Scientist: The target is a DUF2283 domain-containing protein from Methanobacteriaceae, or possibly one domain of it: MKNQFQLRKDYDLESDVLWLSIEDDYNYRESIGIGNVILDFDENCIPVAVEILDASKVLNLSKDSLKKDFNVKMDIYVDEDLIAIHAQFAFPNKKQIPVEKDFKTVNDINIPSREVGMVIGEF

The starting design is a 67-residue minibinder: RLLALIKRYLPDASDDELLIIKRVLRQLGNEAPLDDVYDRLKEELPNFSDKEIDHIIEAVKKIRKEL

Structure prediction before any mutation:
Amino acid sequence: MKNQFQLRKDYDLESDVLWLSIEDDYNYRESIGIGNVILDFDENCIPVAVEILDASKVLNLSKDSLKKDFNVKMDIYVDEDLIAIHAQFAFPNKKQIPVEKDFKTVNDINIPSREVGMVIGEF
Amino acid sequence: RLLALIKRYLPDASDDELLIIKRVLRQLGNEAPLDDVYDRLKEELPNFSDKEIDHIIEAVKKIRKEL
Repeated sequence: MKNQFQLRKDYDLESDVLWLSIEDDYNYRESIGIGNVILDFDENCIPVAVEILDASKVLNLSKDSLKKDFNVKMDIYVDEDLIAIHAQFAFPNKKQIPVEKDFKTVNDINIPSREVGMVIGEF
Repeated sequence: RLLALIKRYLPDASDDELLIIKRVLRQLGNEAPLDDVYDRLKEELPNFSDKEIDHIIEAVKKIRKEL
């Protein structure tokens, strides 16, 4: 079963960290690292937030762009072997090609299989 | 945001160290006694000296004031 969540975002210029979290309240349980990305899970092992370290460099976007409005869609897959994030960033008020990034790691922490979609704006 | 604050106050921390520190602080909560935070950090960062852990605790004090 695929769940879809609305996201909120916060970009911190000083640290260059982009935070993307579901709008609903949740109880934090665990985080994992996937390269420059930290993925948070709630008490039911549902992905609920993503933080991107060195976001301007990882996404090849200016810090000003990250501070402005943009649309994002994230699909997060967990199965017995793999945890994967496919992220798309779009800038509706700018002439920029949408940015797509993939992050993946092995699933060695016994998180149940699931698929979660997360979105800001229209995609 | 917690991770952004950790990075601001501990700019030399590696990505793996940032993850560990965030996990500790999120799991214990903002009201946990600093001695509990210290003990947990020593457990999760066994290669850190006592001075290095003390440095993180000073950052945690500052971070808690901004939360």

Where does it sit?

Colleague: Its first two helices lie across the target's strands and neighbouring loops. The target offers hydrophobic Val17, Trp19, Ile38 and Leu53 among acidic Asp10, Asp12, Glu14, Glu30, Asp40, Glu51 and Asp54. All structures and binding changes here are a computational model's predictions, not observations.

Scientist: What does A4S/K22Y do? In helix 1, the binder's Ala4 rests on the target's Asp12. In helix 2, its Lys22 forms salt bridges with Asp40 and Glu51.

Colleague: Predicted affinity holds about level, so the start remains the running best. Ser4 adds a hydrogen bond to the target's Ser15. Tyr22 hydrogen-bonds to both acids and lies against Ser31 and Ile38, perhaps making up for the lost charge.

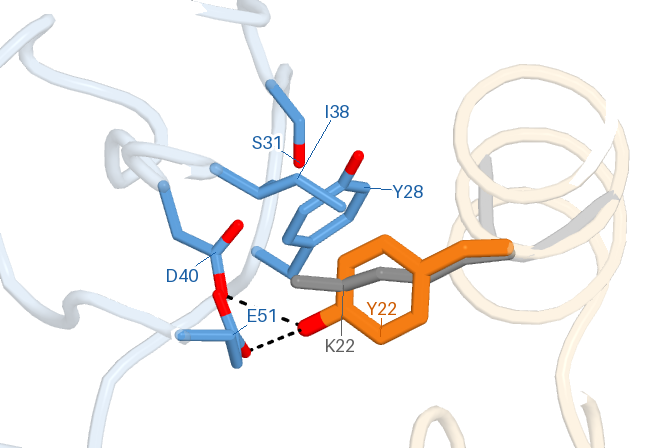
K22Y beside the target's Ile38, Asp40 and Glu51, with the old side chain gray, the new one orange and target residues blue. The close-ups each come from a single predicted structure, whose polar contacts are dashed; the text counts only contacts that most of the models share.

Scientist: And L3N/R8L? The binder's Leu3 sits against the target's Ile38, Glu51 and Leu53, while Arg8 pairs with Asp12 and Glu14.

Colleague: A large predicted loss, with no reliable placement on the target. Putting an amide on a hydrophobic patch and a leucine beside two acids could each be costly.

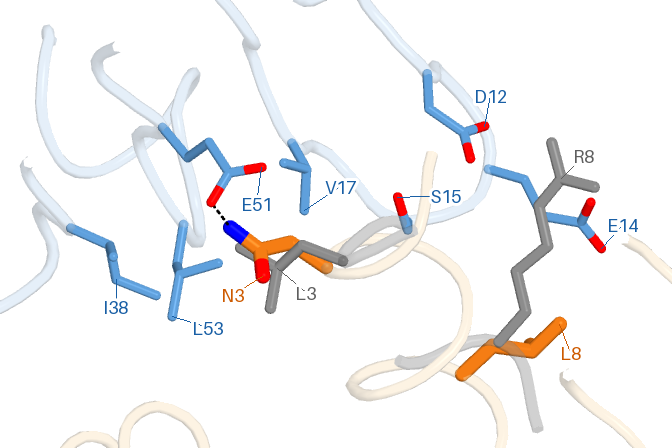
L3N/R8L with the target's Asp12, Glu14, Ile38 and Leu53.

Scientist: What about L19M/K22L/R23H in helix 2? Leu19 touches the target's Ser31, Ile32 and Ile38, Lys22 pairs with Asp40 and Glu51, and Arg23 with Glu30.

Colleague: Predicted affinity falls steeply, and the model cannot settle on a complex. Giving up two positive charges opposite acids is a plausible cause, though the three substitutions aren't separated.

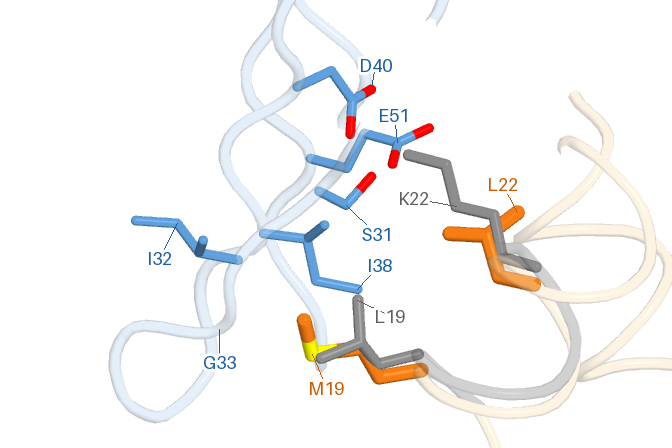
L19M/K22L near the target's Ser31, Ile38, Asp40 and Glu51.

Scientist: Take K7Y/A13Y/K22Y. The binder's Lys7 touches the target's Ser15 and pairs with Asp54, loop residue Ala13 has no lasting contact, and Lys22 has its two salt bridges.

Colleague: This design is far less likely to bind, by the model, and its position is uncertain. Since an earlier design tolerates Tyr22, suspicion falls on the other two tyrosines.

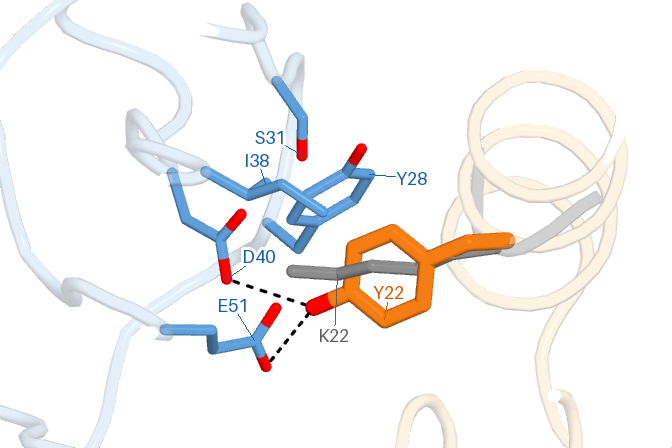
K22Y near the target's Tyr28, Ile38, Asp40 and Glu51.

Scientist: And K7Y alone, replacing that lysine by the target's Ser15 and Asp54?

Colleague: It is predicted to diminish binding greatly. Tyr7 reaches the target's Val17 and Leu53 as well as Ser15, but the salt bridge goes, as does the binder's Asp15 hydrogen bond to Asn36. The ring may crowd its neighbours, which could also account for the previous design.

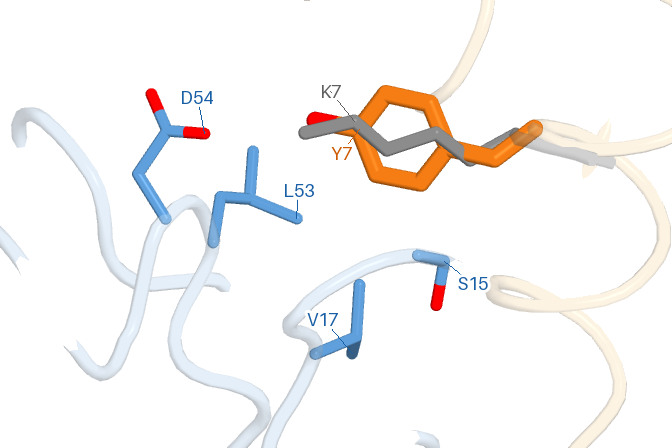
K7Y with the target's Ser15, Val17, Leu53 and Asp54.

Scientist: What does K22Y do alone, in place of the salt bridges to the target's Asp40 and Glu51?

Colleague: Predicted affinity scarcely moves. The hydroxyl hydrogen-bonds to both acids and the ring meets Ile38. This spot apparently accepts a neutral hydrogen-bond donor as readily as a charge.

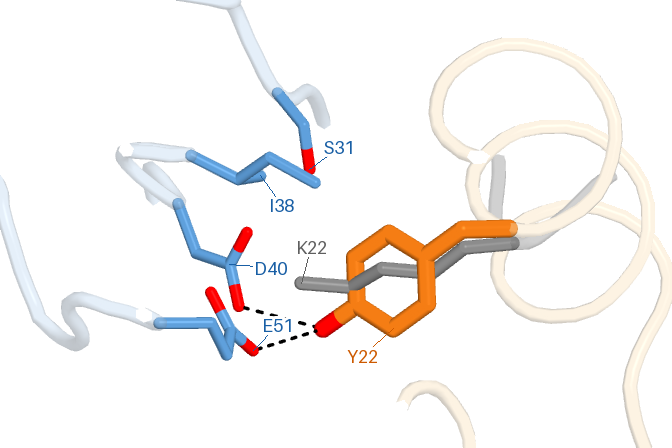
K22Y among the target's Ser31, Ile38, Asp40 and Glu51.

Scientist: How about K22Y/R26M? Besides Lys22 and its acids, that changes the binder's Arg26, which leans on the target's Tyr28.

Colleague: There is no clear predicted change. Tyr22 keeps both hydrogen bonds, and Met26 also leans on Tyr28, a contact that seems not to need a charge.

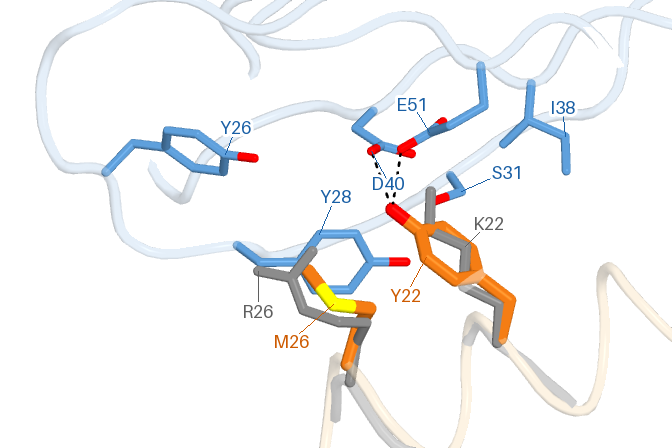
K22Y/R26M with the target's Tyr28, Ile38, Asp40 and Glu51.

Scientist: Consider L3M/D15Y/K22Y. Leu3 contacts the target's Ile38, Glu51 and Leu53, and Lys22 its two acids. The binder's Asp15, in helix 2, hydrogen-bonds to Asn36 and touches Leu53.

Colleague: Predicted affinity rises, making this the running best. Met3 extends to the target's Val17. Tyr15 lies against Asn36 and Leu53, hydrogen-bonds to Asn36 and Asp54, and removes a negative charge facing an acidic surface. Tyr22 alone is neutral, so Met3, Tyr15 or the combination probably supplies the gain. Lys7 loses its salt bridge here too, so that loss may not fully explain K7Y.

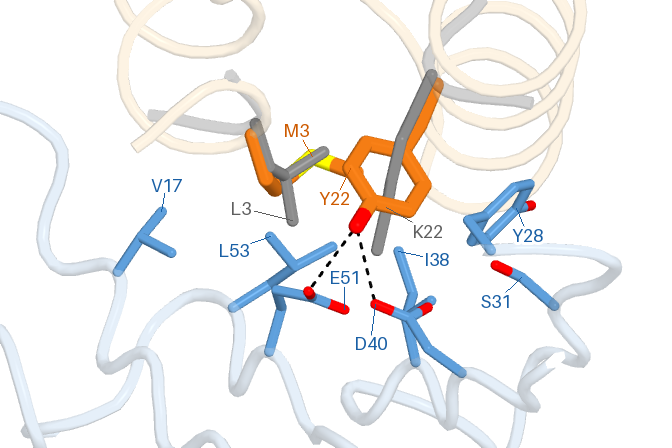
L3M/K22Y beside the target's Val17, Ile38, Asp40, Glu51 and Leu53.

Scientist: From there, what about Y22P? The binder's Tyr22 covers the target's Ser31 and Ile38 and hydrogen-bonds to Asp40 and Glu51.

Colleague: The design becomes less likely to bind, by the model. Pro22 makes no lasting contact with the target. It offers the acids no donor and may also distort helix 2.

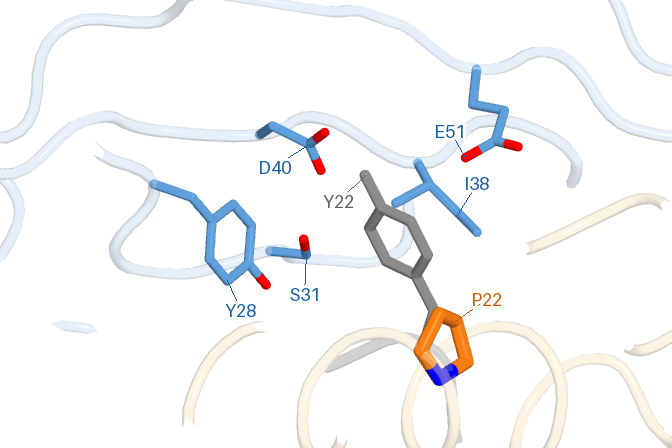
Y22P near the target's Ser31, Ile38, Asp40 and Glu51.

Scientist: And A4N/R8Q/R23T? Ala4 touches the target's Asp12, Arg8 pairs with Asp12 and Glu14, and Arg23 pairs with Glu30 while touching Ser31.

Colleague: Predicted affinity drops sharply, leaving no trustworthy arrangement to inspect. Removing arginines from two acidic patches may be responsible, but Asn4 could contribute.

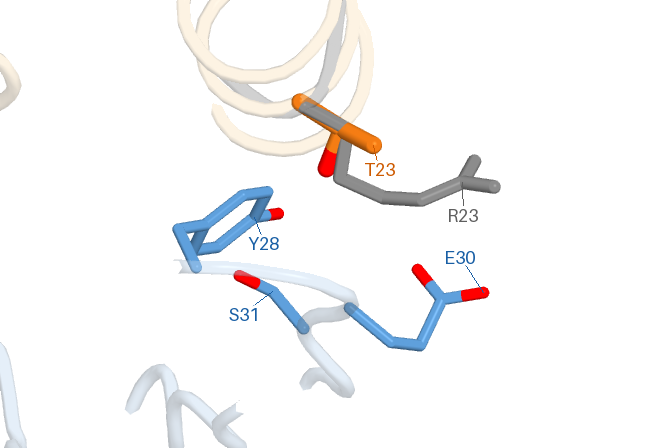
R23T laid onto the earlier design's pose, by the target's Tyr28, Glu30 and Ser31.

Scientist: What happens with L19F, where the binder's leucine meets the target's Ser31, Ile32 and Ile38?

Colleague: It is predicted to leave binding much as it is, so Leu19 stays. Phe19 also reaches the target's Gly33, while the binder's Tyr22 loses hold of Glu51. The two effects may cancel.

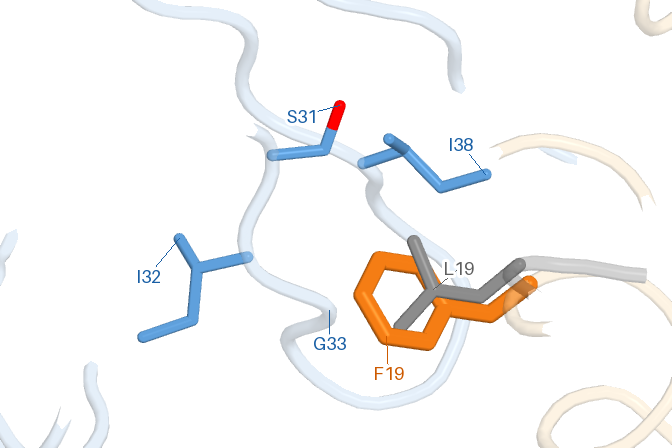
L19F against the target's Ser31, Ile32, Gly33 and Ile38.

Scientist: Next is M3A/E44D. Met3 spans the target's Val17, Ile38, Glu51 and Leu53. The binder's Glu44, in helix 3, has no persistent target contact.

Colleague: A predicted gain, and both substitutions enter the running best. Ala3 gives up the hydrophobic patch, but the backbone of binder residues 1 to 3 now hydrogen-bonds to the target's Glu51, and Arg1 reaches Asp10. A small side chain probably lets the exposed NH groups at the start of the helix approach the carboxylate. Asp44 stays clear of the target.

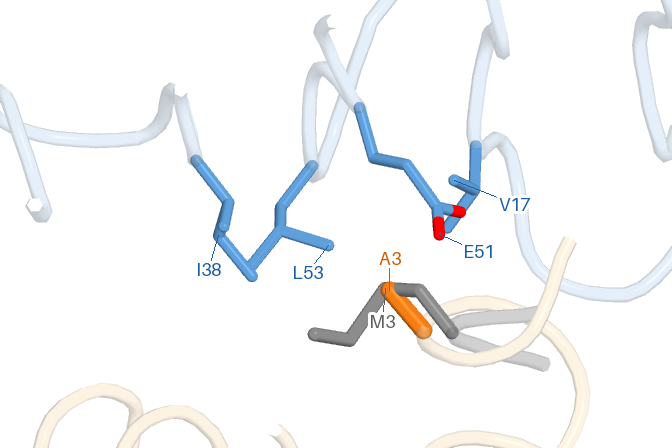
M3A with the target's Val17, Ile38, Glu51 and Leu53.

Scientist: What about A3M, keeping Asp44? Ala3 touches the target's Glu51 and bonds to it through the backbone.

Colleague: Predicted affinity falls. Met3 regains the hydrophobic contacts, but the backbone bonds to Glu51 disappear. That credits the previous gain to Ala3 and suggests those bonds are worth more than the extra packing.

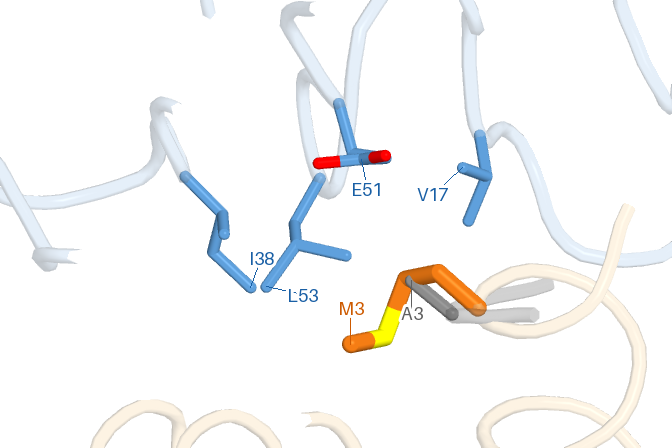
A3M with the target's Val17, Ile38, Glu51 and Leu53.

Scientist: And A4G? The binder's Ala4 now rests on the target's Asp12 and Val17.

Colleague: That is predicted to boost binding, and Gly4 joins the running best. Its backbone hydrogen-bonds to the target's Ser15. Glycine usually destabilizes a helix, but this near the start the cost may be small, and losing the methyl likely allows a closer fit.

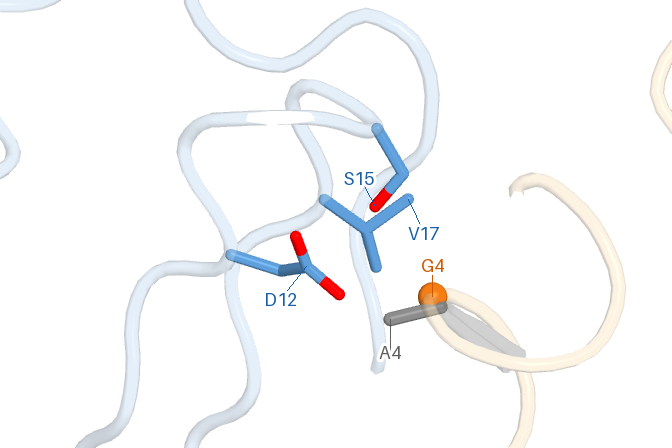
A4G near the target's Asp12, Ser15 and Val17.

Scientist: How does A3I/R8K fare? Ala3 has its backbone bond to the target's Glu51, and Arg8 its salt bridges to Asp12 and Glu14.

Colleague: The predicted loss is large. Ile3 contacts the target's Val17, Glu51 and Leu53, but the backbone bonds go, as they do with methionine. Lys8 only grazes Glu14, so charge alone seems a poor replacement for arginine's broad, forked tip. Either substitution could matter.

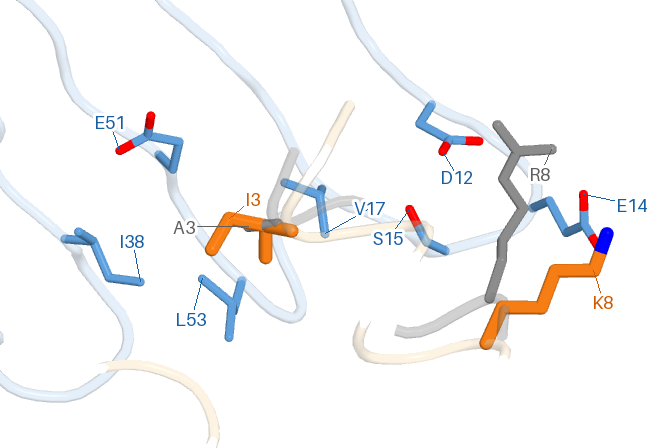
A3I/R8K with the target's Asp12, Glu14, Val17, Glu51 and Leu53.

Scientist: What of A3L/G4A/Y15D? The binder's Ala3 and Gly4 make backbone bonds to the target's Glu51 and Ser15, and Tyr15 hydrogen-bonds to Asn36 and Asp54.

Colleague: By the model, it is much less likely to bind. These starting residues resume their original contacts, and the backbone bonds and Tyr15's link to Asp54 vanish. Added bulk probably holds helix 1 away, though Asp15's share is unknown.

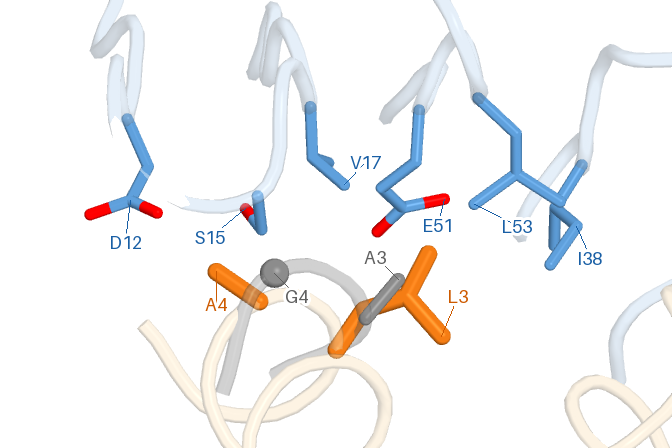
A3L/G4A by the target's Asp12, Ser15, Ile38, Glu51 and Leu53.

Scientist: And R26N? In the running best, the binder's Arg26 touches the target's Tyr28 and also pairs with Asp40.

Colleague: Predicted affinity is essentially unchanged, and Arg26 stays. Asn26 keeps the Tyr28 contact without the salt bridge, while the binder's Tyr22 regains its bond to Glu51. As with methionine, the position looks tolerant.

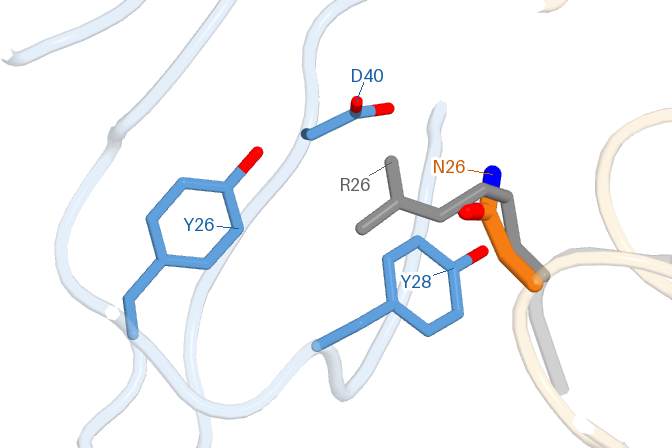
R26N near the target's Tyr26, Tyr28 and Asp40.

Scientist: What about R8K/L19F/Q27Y? Arg8 pairs with the target's Asp12 and Glu14, Leu19 contacts Ile38, and Gln27 just brushes Tyr28 and Glu30.

Colleague: These together are predicted to diminish binding. Phe19 spreads over the target's Ser31 to Gly33, and Tyr27 hardly meets Tyr28. Lys8 touches Glu14 without either salt bridge, and the binder's Arg23 loses its bridge to Glu30. With L19F neutral earlier, the missing bridges are the likelier cause.

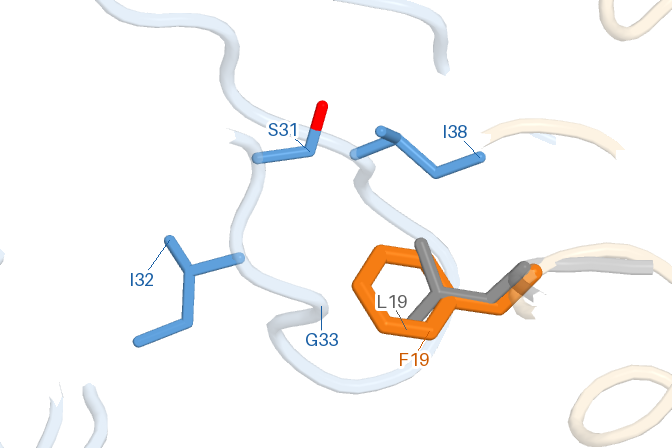
L19F beside the target's Ser31, Ile32, Gly33 and Ile38.

Scientist: And A3E/L18K/Y22W? Ala3 bonds to the target's Glu51, Leu18 skims Ile38 and Leu53, and Tyr22 lies on Ser31 and Ile38 while hydrogen-bonding to Asp40.

Colleague: Predicted affinity plunges, and no dependable complex emerges. Glu3 would put bulk and negative charge next to Glu51, Lys18 a charge by hydrophobic residues, and Trp22 may be too large. Their effects can't be told apart.

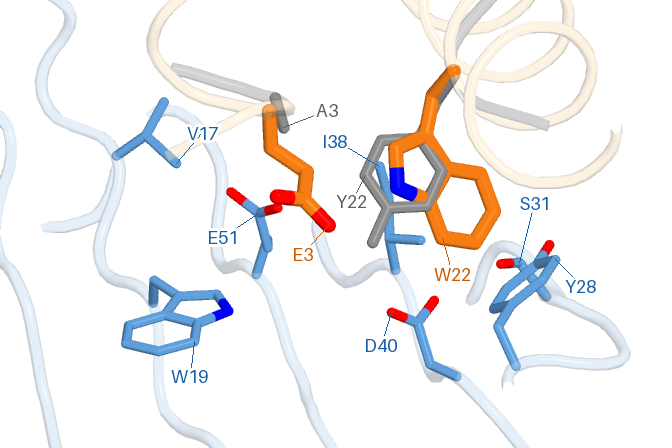
A3E/Y22W laid onto the earlier design's pose, near the target's Val17, Ile38, Asp40 and Glu51.

Scientist: Which design is best overall?

Colleague: The one carrying L3A/A4G/D15Y/K22Y/E44D, with a confidently modelled interface and a large predicted gain over the start: RLAGLIKRYLPDASYDELLIIYRVLRQLGNEAPLDDVYDRLKEDLPNFSDKEIDHIIEAVKKIRKEL

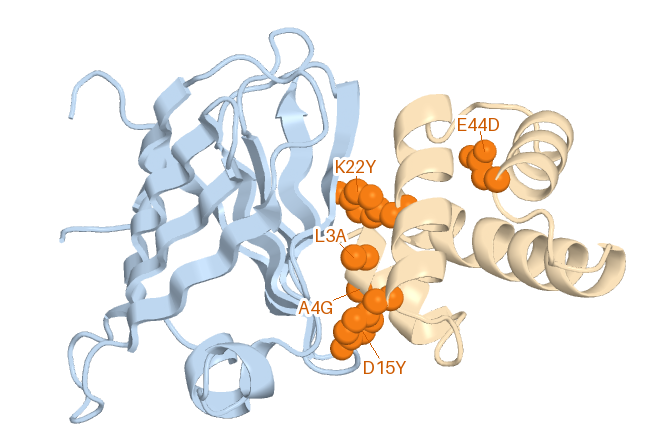
The whole final complex, with the target pale blue, the binder pale orange and side chains that differ from the start as orange spheres.

Scientist: So what does this target want from a binder?

Colleague: The predictions favor small residues at the start of helix 1, with Ala3 and Gly4 letting the backbone hydrogen-bond to the target's Glu51 and Ser15. They favor keeping the binder's Lys7 by Asp54, Arg8 by Asp12 and Glu14, and Arg23 by Glu30, though neither arginine is ever changed alone.

On helix 2, Tyr15 appears to suit the target's Asn36, Leu53 and Asp54, although its contribution isn't isolated. Position 19 takes leucine or phenylalanine over Ile38, and position 22 a long hydrogen-bond donor, tyrosine or lysine, facing Asp40. Position 26 is permissive.

The model argues against bulk at binder position 3, tyrosine at 7, proline at 22, and stripping several positive charges from the face that meets this acidic site.